# A minibinder against an archaeal methyltransferase domain

An aspartate sits at the start of a β-strand, its charge beside a run of nonpolar side chains, with a helix and arginine-bearing loops nearby. This site belongs to the target, a methyltransferase type 11 domain-containing protein from Archaea. All structures and binding outcomes described here were computed, not measured.

Target sequence: MSLSYDLIAEAYDELYGEEQEAKHREAVRAAPPGQGPVLDAGCGTGLLAKLIDAYYVGLDKSLPMLKKAREKVRNRLADLVCADAQKMPFRPQAFTTIYSITVVHEAPNLTREALTTLKEGGHLAITLLKKRREMLPHILRQLPNPKVIDEDLKDLIIIGRKA

Starting binder, 77 residues: MKVVLQQGEEEVYLLANGTGLDPDKDLTDEEVKKIIKRIKELLKPIKEDLPVTYTDDKGNVRKFKNVKEFQKYLDTL

A model of the two together, with the target as the first chain:
């Protein structure tokens, strides 16, 4: 047994983990979270939370996903809400930044809901699977001055700012 | 912790476990109160006459006939 097998296994895990998280990092780089609170709309198992150094709120309609997200947010300032992202339970202008990572294709009304609960001057980051690019005009029509980022990822990143 | 709020047919189900506190220790009553107050500031206003179901971090379920009774309970924590 050699040290090289252990190093290969560590590099293998690091490589695949990095690939899974690349779109989260790009979304946060393009729309930094600010002071919070931050909404992760369609948070799934809460993978984005580790990149957010502010009050994090995860929203997902799947209770099983949120139960897994509890494990990831255990030691963070975070709350989890089980609700439909197309019918958000939040006050208008509640969040300084909102992320929706690979969710909008299943929740087309998400953009309008997010803009309502986003604070003035806040940022919205939506990622859209490139294979679902036909949805892009619909998303862009809802945003007053969108920016589209096309990196070497499976998703397009769309940034909006609420005036 | 679980709060079920019902307005007509709408439900909001909250899981409040991720407060920056030690996850292996029970929450104190004061910590529970702070968590509930924090998330309520982000939620839409609720109707005062609707029932509230509260599930604590140990899975105990408590039901309140309206928001006022729920708030009275929270004030005792």
């Amino acid at each position: 047994m050699s040290l090289s097998y252990d190093l290969i296994a560590e590099a293998y895990d690091e490589l695949y983990g990095e690939e899974q998280e690349a779109k989260h990092r790009e979304a946060v780089r393009a729309a930094p979270p600010g002071q919070g609170p931050v909404l992760d709309a369609g948070c799934g198992t809460g993978l984005l939370a580790k990149l957010i150094d502010a009050y994090y709120v995860g929203l997902d309609k799947s209770l099983p996903m949120l139960k897994k997200a509890r494990e990831k947010v255990r030691n963070r300032l975070a709350d989890l809400v089980c609700a439909d992202a197309q019918k958000m339970p939040f006050r208008p202008q509640a969040f300084t930044t909102i992320y929706s990572i690979t969710v909008v294709h299943e929740a087309p009304n998400l953009t309008r809901e997010a803009l309502t609960t986003l604070k003035e001057g806040g940022h919205l980051a939506i990622t859209l699977l490139k294979k679902r690019r036909e949805m892009l005009p619909h998303i862009l029509r809802q945003l007053p001055n969108p920016k589209v980022i096309d990196e070497d990822l499976k998703d397009l990143i769309i940034i909006g700012r609420k005036a | 912790m679980k709060v079920v709020l019902q307005q007509g047919e709408e439900e909001v189900y909250l899981l409040a476990n991720g407060t920056g506190l030690d996850p292996d220790k029970d929450l104190t009553d004061e910590e529970v109160k702070k968590i509930i107050k924090r998330i309520k500031e982000l939620l839409k206003p609720i109707k005062e006459d609707l029932p509230v179901t509260y599930t604590d971090d140990k899975g105990n379920v408590r039901k309140f006939k309206n928001v006022k009774e729920f708030q009275k309970y929270l004030d005792t924590l």

The binder's second strand paired with the target's Leu80 and Cys82, while its first helix reached the target's Tyr55, Asp79 and the loop around Pro89. Each candidate was made from, and compared with, the best design so far, called the reference. Below, mutated residues are the binder's, and the residues they touch are the target's.

## Asparagine 17 to alanine

Asn17, in a binder loop, only grazed Arg70 and Val73. Its mutation to alanine was predicted to stabilize the complex, and the candidate became the reference. Ala17 settled against Asp79 and Leu80, and the backbone of binder Ala16 gained a hydrogen bond to Arg70. A methyl group probably let the loop approach the target more closely.

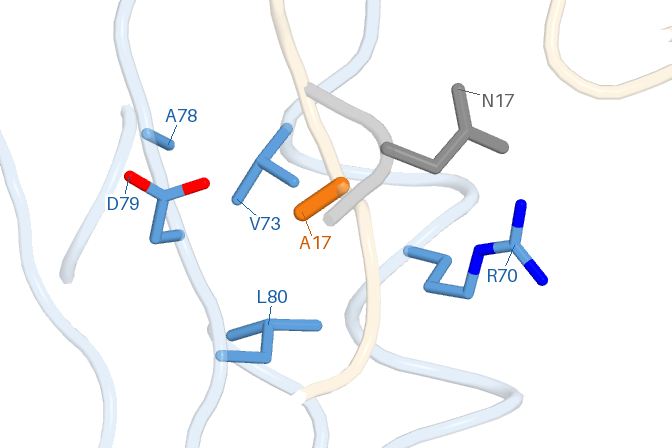
Asparagine 17 to alanine near Arg70, Asp79 and Leu80, with the old side chain gray, the new one orange and target residues blue. Dashes in these pictures mark polar contacts in a single prediction; some don't hold up in repeat predictions, and the text doesn't count them.

## Glutamate 41 to lysine, lysine 47 to arginine

Glu41, in the first helix, hydrogen-bonded to Arg91 through its backbone; Lys47, in a loop, had no lasting contact. The pair ranked better and was carried forward. Lys41 kept the bond and Arg47 remained unengaged, while binder Gly20 and Pro23 gained backbone bonds to Arg76 and Arg74. The local contacts did not explain the gain.

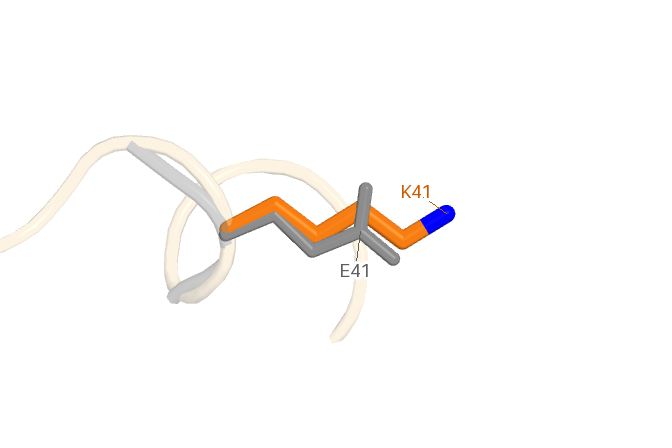
Glutamate 41 to lysine, with no target residue close enough to be drawn.

## Alanine 17 to asparagine, lysine 41 to glutamate, aspartate 57 to histidine

Ala17 now nestled among Arg70, Ala78, Asp79 and Leu80, Lys41 held its backbone bond, and binder Asp57 formed a loop salt bridge with Arg70. Computed binding went down sharply. Asn17 and Glu41 scarcely reached the target, and His57 lost the bridge. Any of these losses could have contributed.

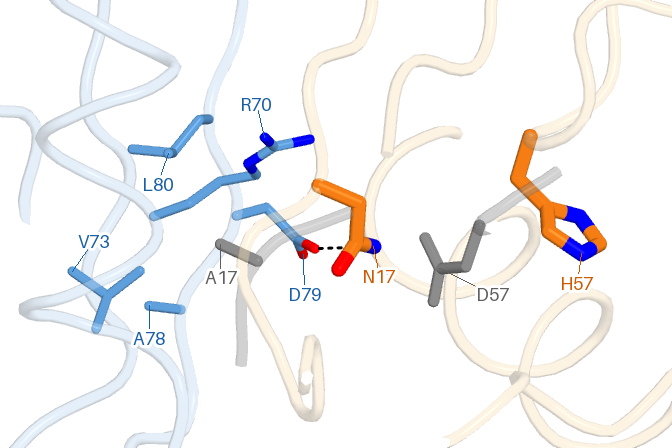
Alanine 17 to asparagine and aspartate 57 to histidine, near Arg70, Val73 and Asp79.

## Lysine 41 to tyrosine

Lys41 met Arg91 only through its backbone. Tyrosine here made a far poorer predicted binder. That bond survived, but binder Gln7 left Pro89 and binder Glu10 lost its salt bridge with Lys87. The ring may have disturbed the binder's seating indirectly.

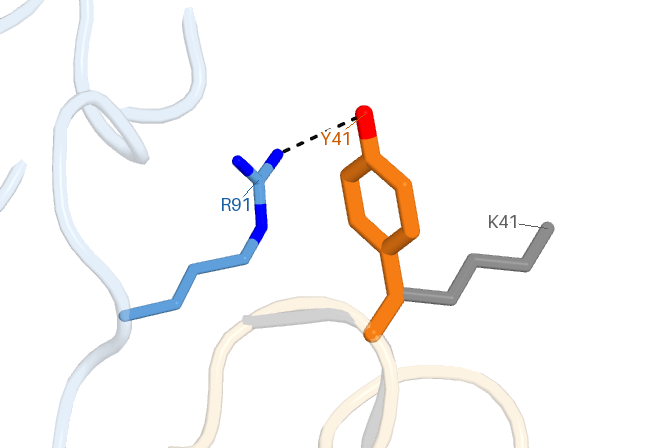
Lysine 41 to tyrosine beside Arg91.

## Glutamine 7 to asparagine, alanine 17 to asparagine

Gln7, on the first strand, rested on Pro89 and hydrogen-bonded to its backbone; Ala17 lay against the start of the target strand. The candidate underperformed in silico. Asn7 found no regular partner, and Asn17 merely skimmed Arg70, Val73 and Arg74, suggesting that both attachments had loosened.

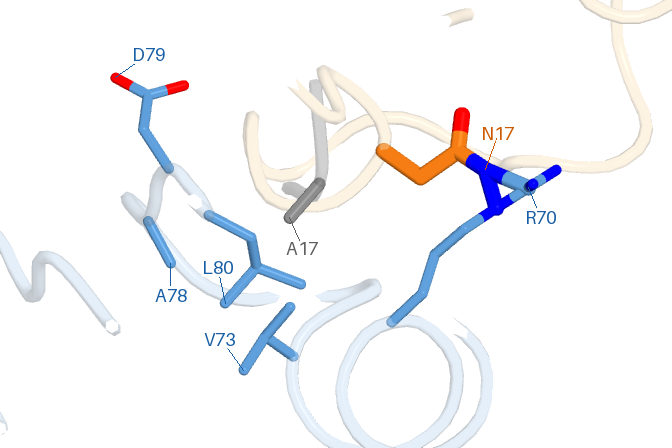
Alanine 17 to asparagine near Arg70, Val73 and Leu80.

## Leucine 15 to isoleucine

Leu15, on the pairing strand, touched Leu63 and Leu66 and shared a backbone bond with Leu80. Isoleucine was predicted to destabilize the complex greatly. It kept those contacts and added Arg70, but binder Gln7 and Leu14 lost Pro89 and Val81. In this pose, branching near the backbone may have displaced the strand.

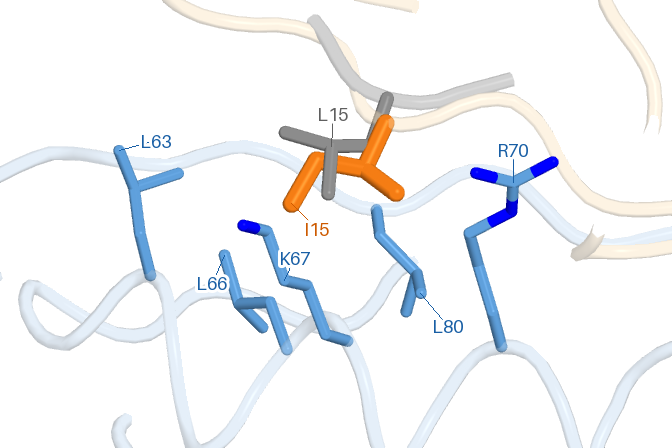
Leucine 15 to isoleucine among Leu63, Leu66, Arg70 and Leu80.

## Leucine 14 to alanine, lysine 41 to isoleucine, aspartate 57 to glutamate

Leu14 covered Val81 from the pairing strand, Lys41 bonded to Arg91, and binder Asp57 paired with Arg70. This candidate ranked far worse. No reliable bound arrangement emerged, so its contacts could not be read. Uncovering Val81 was one possible cause.

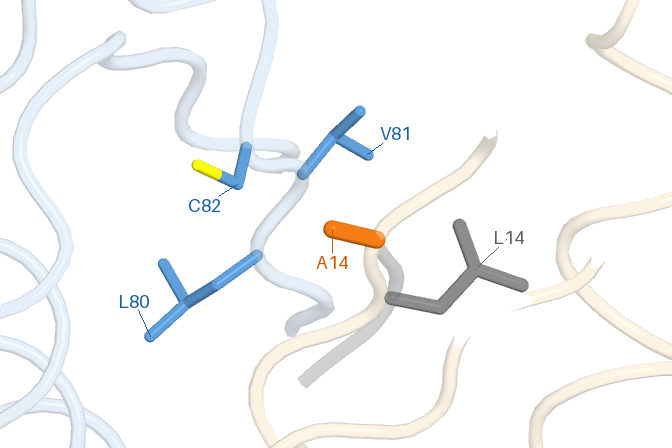
Leucine 14 to alanine beside Leu80, Val81 and Cys82.

## Glutamine 7 to lysine, leucine 14 to isoleucine, leucine 42 to methionine

Gln7 held Pro89 and Leu14 held Val81, while Leu42, in the helix, lay against Pro37, Tyr55 and Phe95. Computed binding fell. Met42 kept the leucine's partners and added Ala94, but Lys7 disengaged and Ile14 only brushed Leu80. The strand losses may have outweighed the helix's gain.

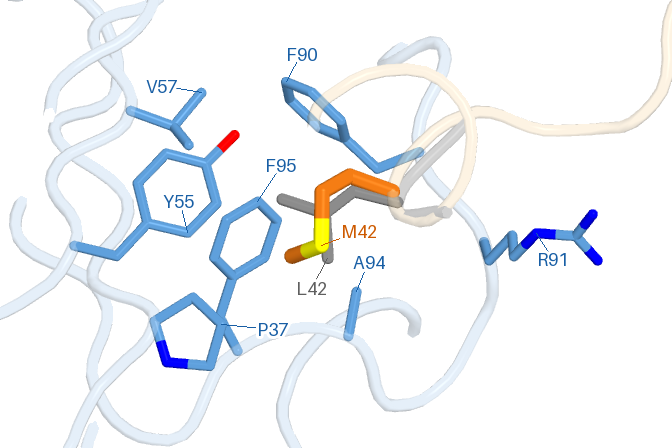
Leucine 42 to methionine among Pro37, Tyr55, Ala94 and Phe95.

## Leucine 14 to histidine, alanine 17 to glycine

Leu14 and Ala17 supplied nonpolar contacts along the target strand, from Ala78 to Val81. Replacing both gave a poorer predicted binder. His14 formed a backbone bond with Cys82 and Gly17 with Leu80, while binder Gln7 and Val12 left Pro89. The strand pairing appeared to have slipped.

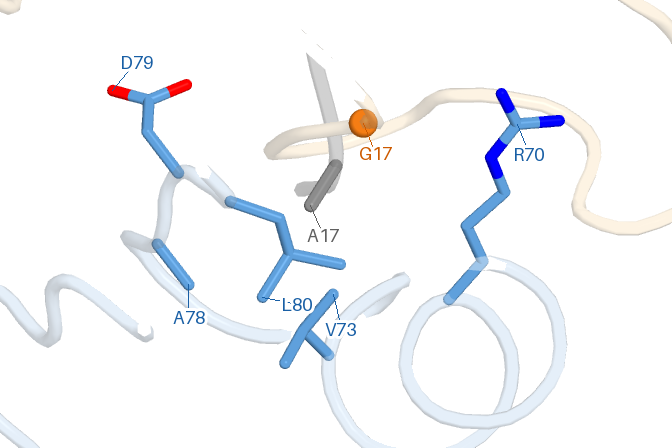
Alanine 17 to glycine near Ala78, Asp79 and Leu80.

## Leucine 15 to phenylalanine, isoleucine 39 to valine, lysine 41 to tyrosine

Leu15 touched Leu63 and Leu66, helical Ile39 spanned the target's Val57, Asp79 and Val81, and Lys41 bonded to Arg91. The combination underperformed badly in silico. Phe15 reached Lys67 and Leu80 as well, but the shorter Val39 retained only Asp79. Tyr41 had been costly alone, leaving the others' roles uncertain.

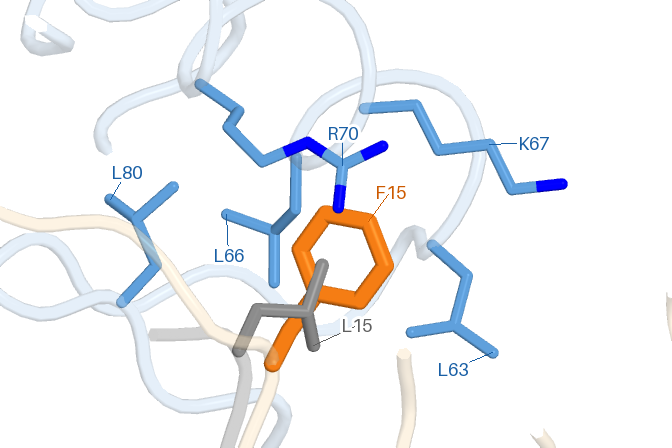
Leucine 15 to phenylalanine among Leu63, Leu66, Lys67 and Leu80.

## Arginine 38 to alanine

From the helix, Arg38 lay along Tyr55 and Leu77, hydrogen-bonded to the Ala78 backbone and formed a salt bridge with Asp79. Computed binding dropped steeply with alanine, which touched only Tyr55. Arginine probably suited this spot because its long stem covered nonpolar surface while its charged tip met the aspartate.

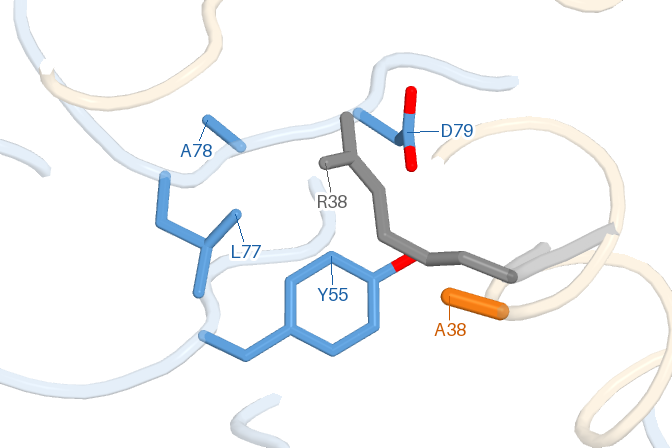
Arginine 38 to alanine near Tyr55, Leu77, Ala78 and Asp79.

## Alanine 17 to tryptophan, lysine 41 to valine

Ala17 fitted between Arg70 and the target strand, and Lys41 bonded to Arg91. The candidate ranked worse. Val41 preserved the backbone bond, but Trp17 touched only Arg70, and binder Leu14 lost Val81. The indole was probably too bulky for the alanine's niche.

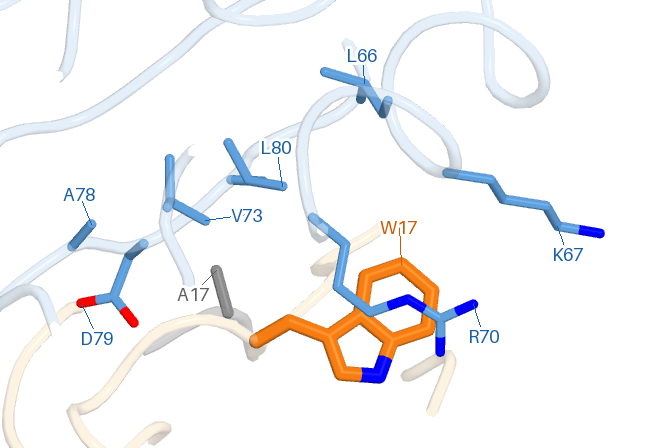
Alanine 17 to tryptophan near Arg70, Asp79 and Leu80.

## Glutamine 7 to asparagine

Gln7 reached both the ring and backbone of Pro89. Asparagine alone was predicted to destabilize the complex. It made no persistent contact, and binder Ile39 and Asp57 lost Val81 and Arg70. One methylene shorter, it presumably could not span the gap in this pose.

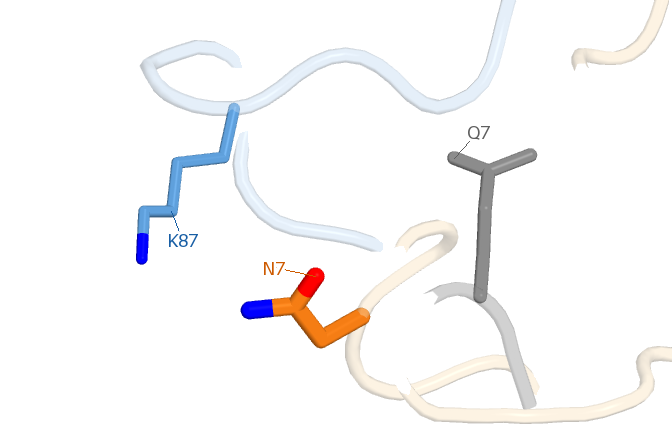
Glutamine 7 to asparagine near Lys87, with the old binder laid onto the new pose.

## Lysine 41 to glycine, leucine 42 to isoleucine, aspartate 57 to serine

Lys41 and Leu42 both bonded to Arg91, with Leu42 also touching Pro37, Tyr55 and Phe95; binder Asp57 paired with Arg70. The result was a poorer predicted binder. Ile42 traded Pro37 and Tyr55 for the target's Val57, Phe90 and Ala94, and Ser57 lost the salt bridge. Glycine may also have loosened the helix.

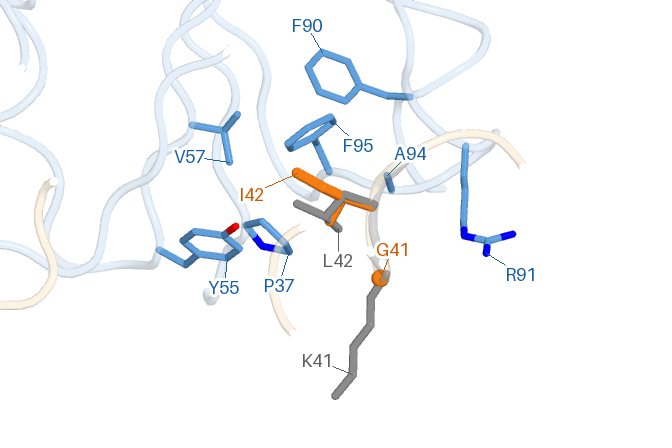
Leucine 42 to isoleucine and lysine 41 to glycine, near Tyr55, Phe90, Arg91 and Phe95.

## Glutamine 7 to asparagine, leucine 15 to isoleucine, proline 45 to asparagine

Gln7 held Pro89, Leu15 touched Leu63 and Leu66, and Pro45, in the helix, had no steady partner. Computed binding went up markedly, and the candidate became the reference.

The binder shifted on the target. Asn7 hydrogen-bonded with Lys87, Ile15 lay against Leu66 and Leu80, and Asn45 touched Phe95 and shared a backbone bond with Arg91. Binder Glu10, however, lost Lys87 and approached the like-charged Asp84. Asn7 and Ile15 had each ranked worse alone, so their value apparently depended on context. Replacing proline, which lacks a backbone NH, may have enabled the shift, but that mutation was never tested alone.

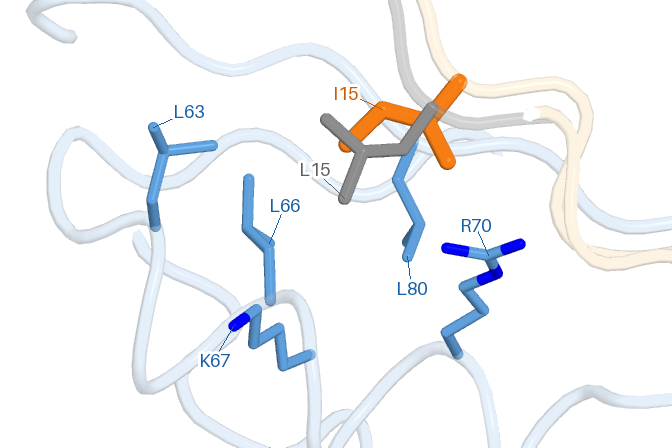
Leucine 15 to isoleucine among Leu63, Leu66, Arg70 and Leu80.

## Isoleucine 15 to tryptophan, glycine 18 to tryptophan

Ile15 contacted Leu66 and Leu80, while the loop backbone at Gly18 hydrogen-bonded to Asn75, Ala78 and Asp79. The double mutant underperformed in silico. Trp15 gave up Leu66 for Leu63, Lys67 and Arg70, and Trp18 lost the glycine's bonds. Bulk probably held the loop away from the target.

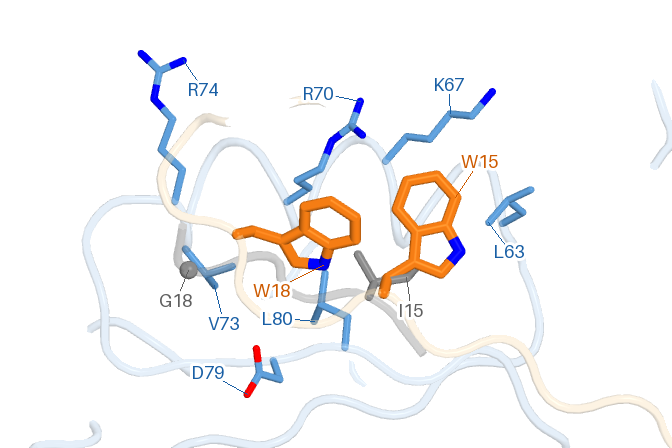
Isoleucine 15 to tryptophan and glycine 18 to tryptophan, near Leu63, Arg70, Asp79 and Leu80.

## The final design

The best design was the shifted candidate, carrying Asn7, Ile15, Ala17, Lys41, Asn45 and Arg47. It ranked far better than the start, with a confidently predicted interface.

Final sequence: MKVVLQNGEEEVYLIAAGTGLDPDKDLTDEEVKKIIKRIKKLLKNIREDLPVTYTDDKGNVRKFKNVKEFQKYLDTL

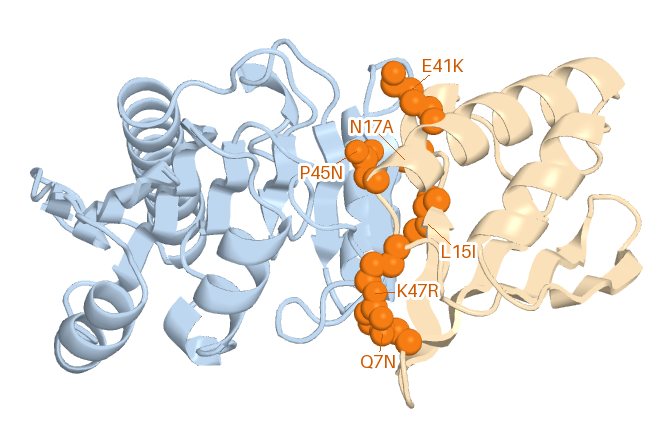
The final complex, with the target pale blue, the binder pale orange and side chains that differ from the start as orange spheres.

## What the target wants from a binder

The predictions favored a binder strand paired with the target's Leu80 and Cys82, with leucine at position 14 over Val81 and a medium-sized aliphatic residue at 15 against Leu66. The following loop did best with small residues, alanine at 17 and glycine at 18. In the helix, they favored arginine at 38 facing the target's Asp79, lysine at 41, and leucine at 42 on nonpolar surface.

Around the target's Pro89, the preference depended on pose: glutamine at binder position 7 suited the earlier one, while asparagine at 7 and 45 accompanied isoleucine at 15 in the final one. There, binder residues 44 to 48 lined the target's Pro89 to Arg91, and binder Asp22 and Glu48 formed salt bridges with Arg70 and Arg91.

The predictions disfavored removing Arg38 or placing tyrosine at 41. Candidates with aromatic bulk at 15, 17 or 18, or with Leu14 or binder Asp57 replaced, also ranked worse, although those mutations were only tested in combination.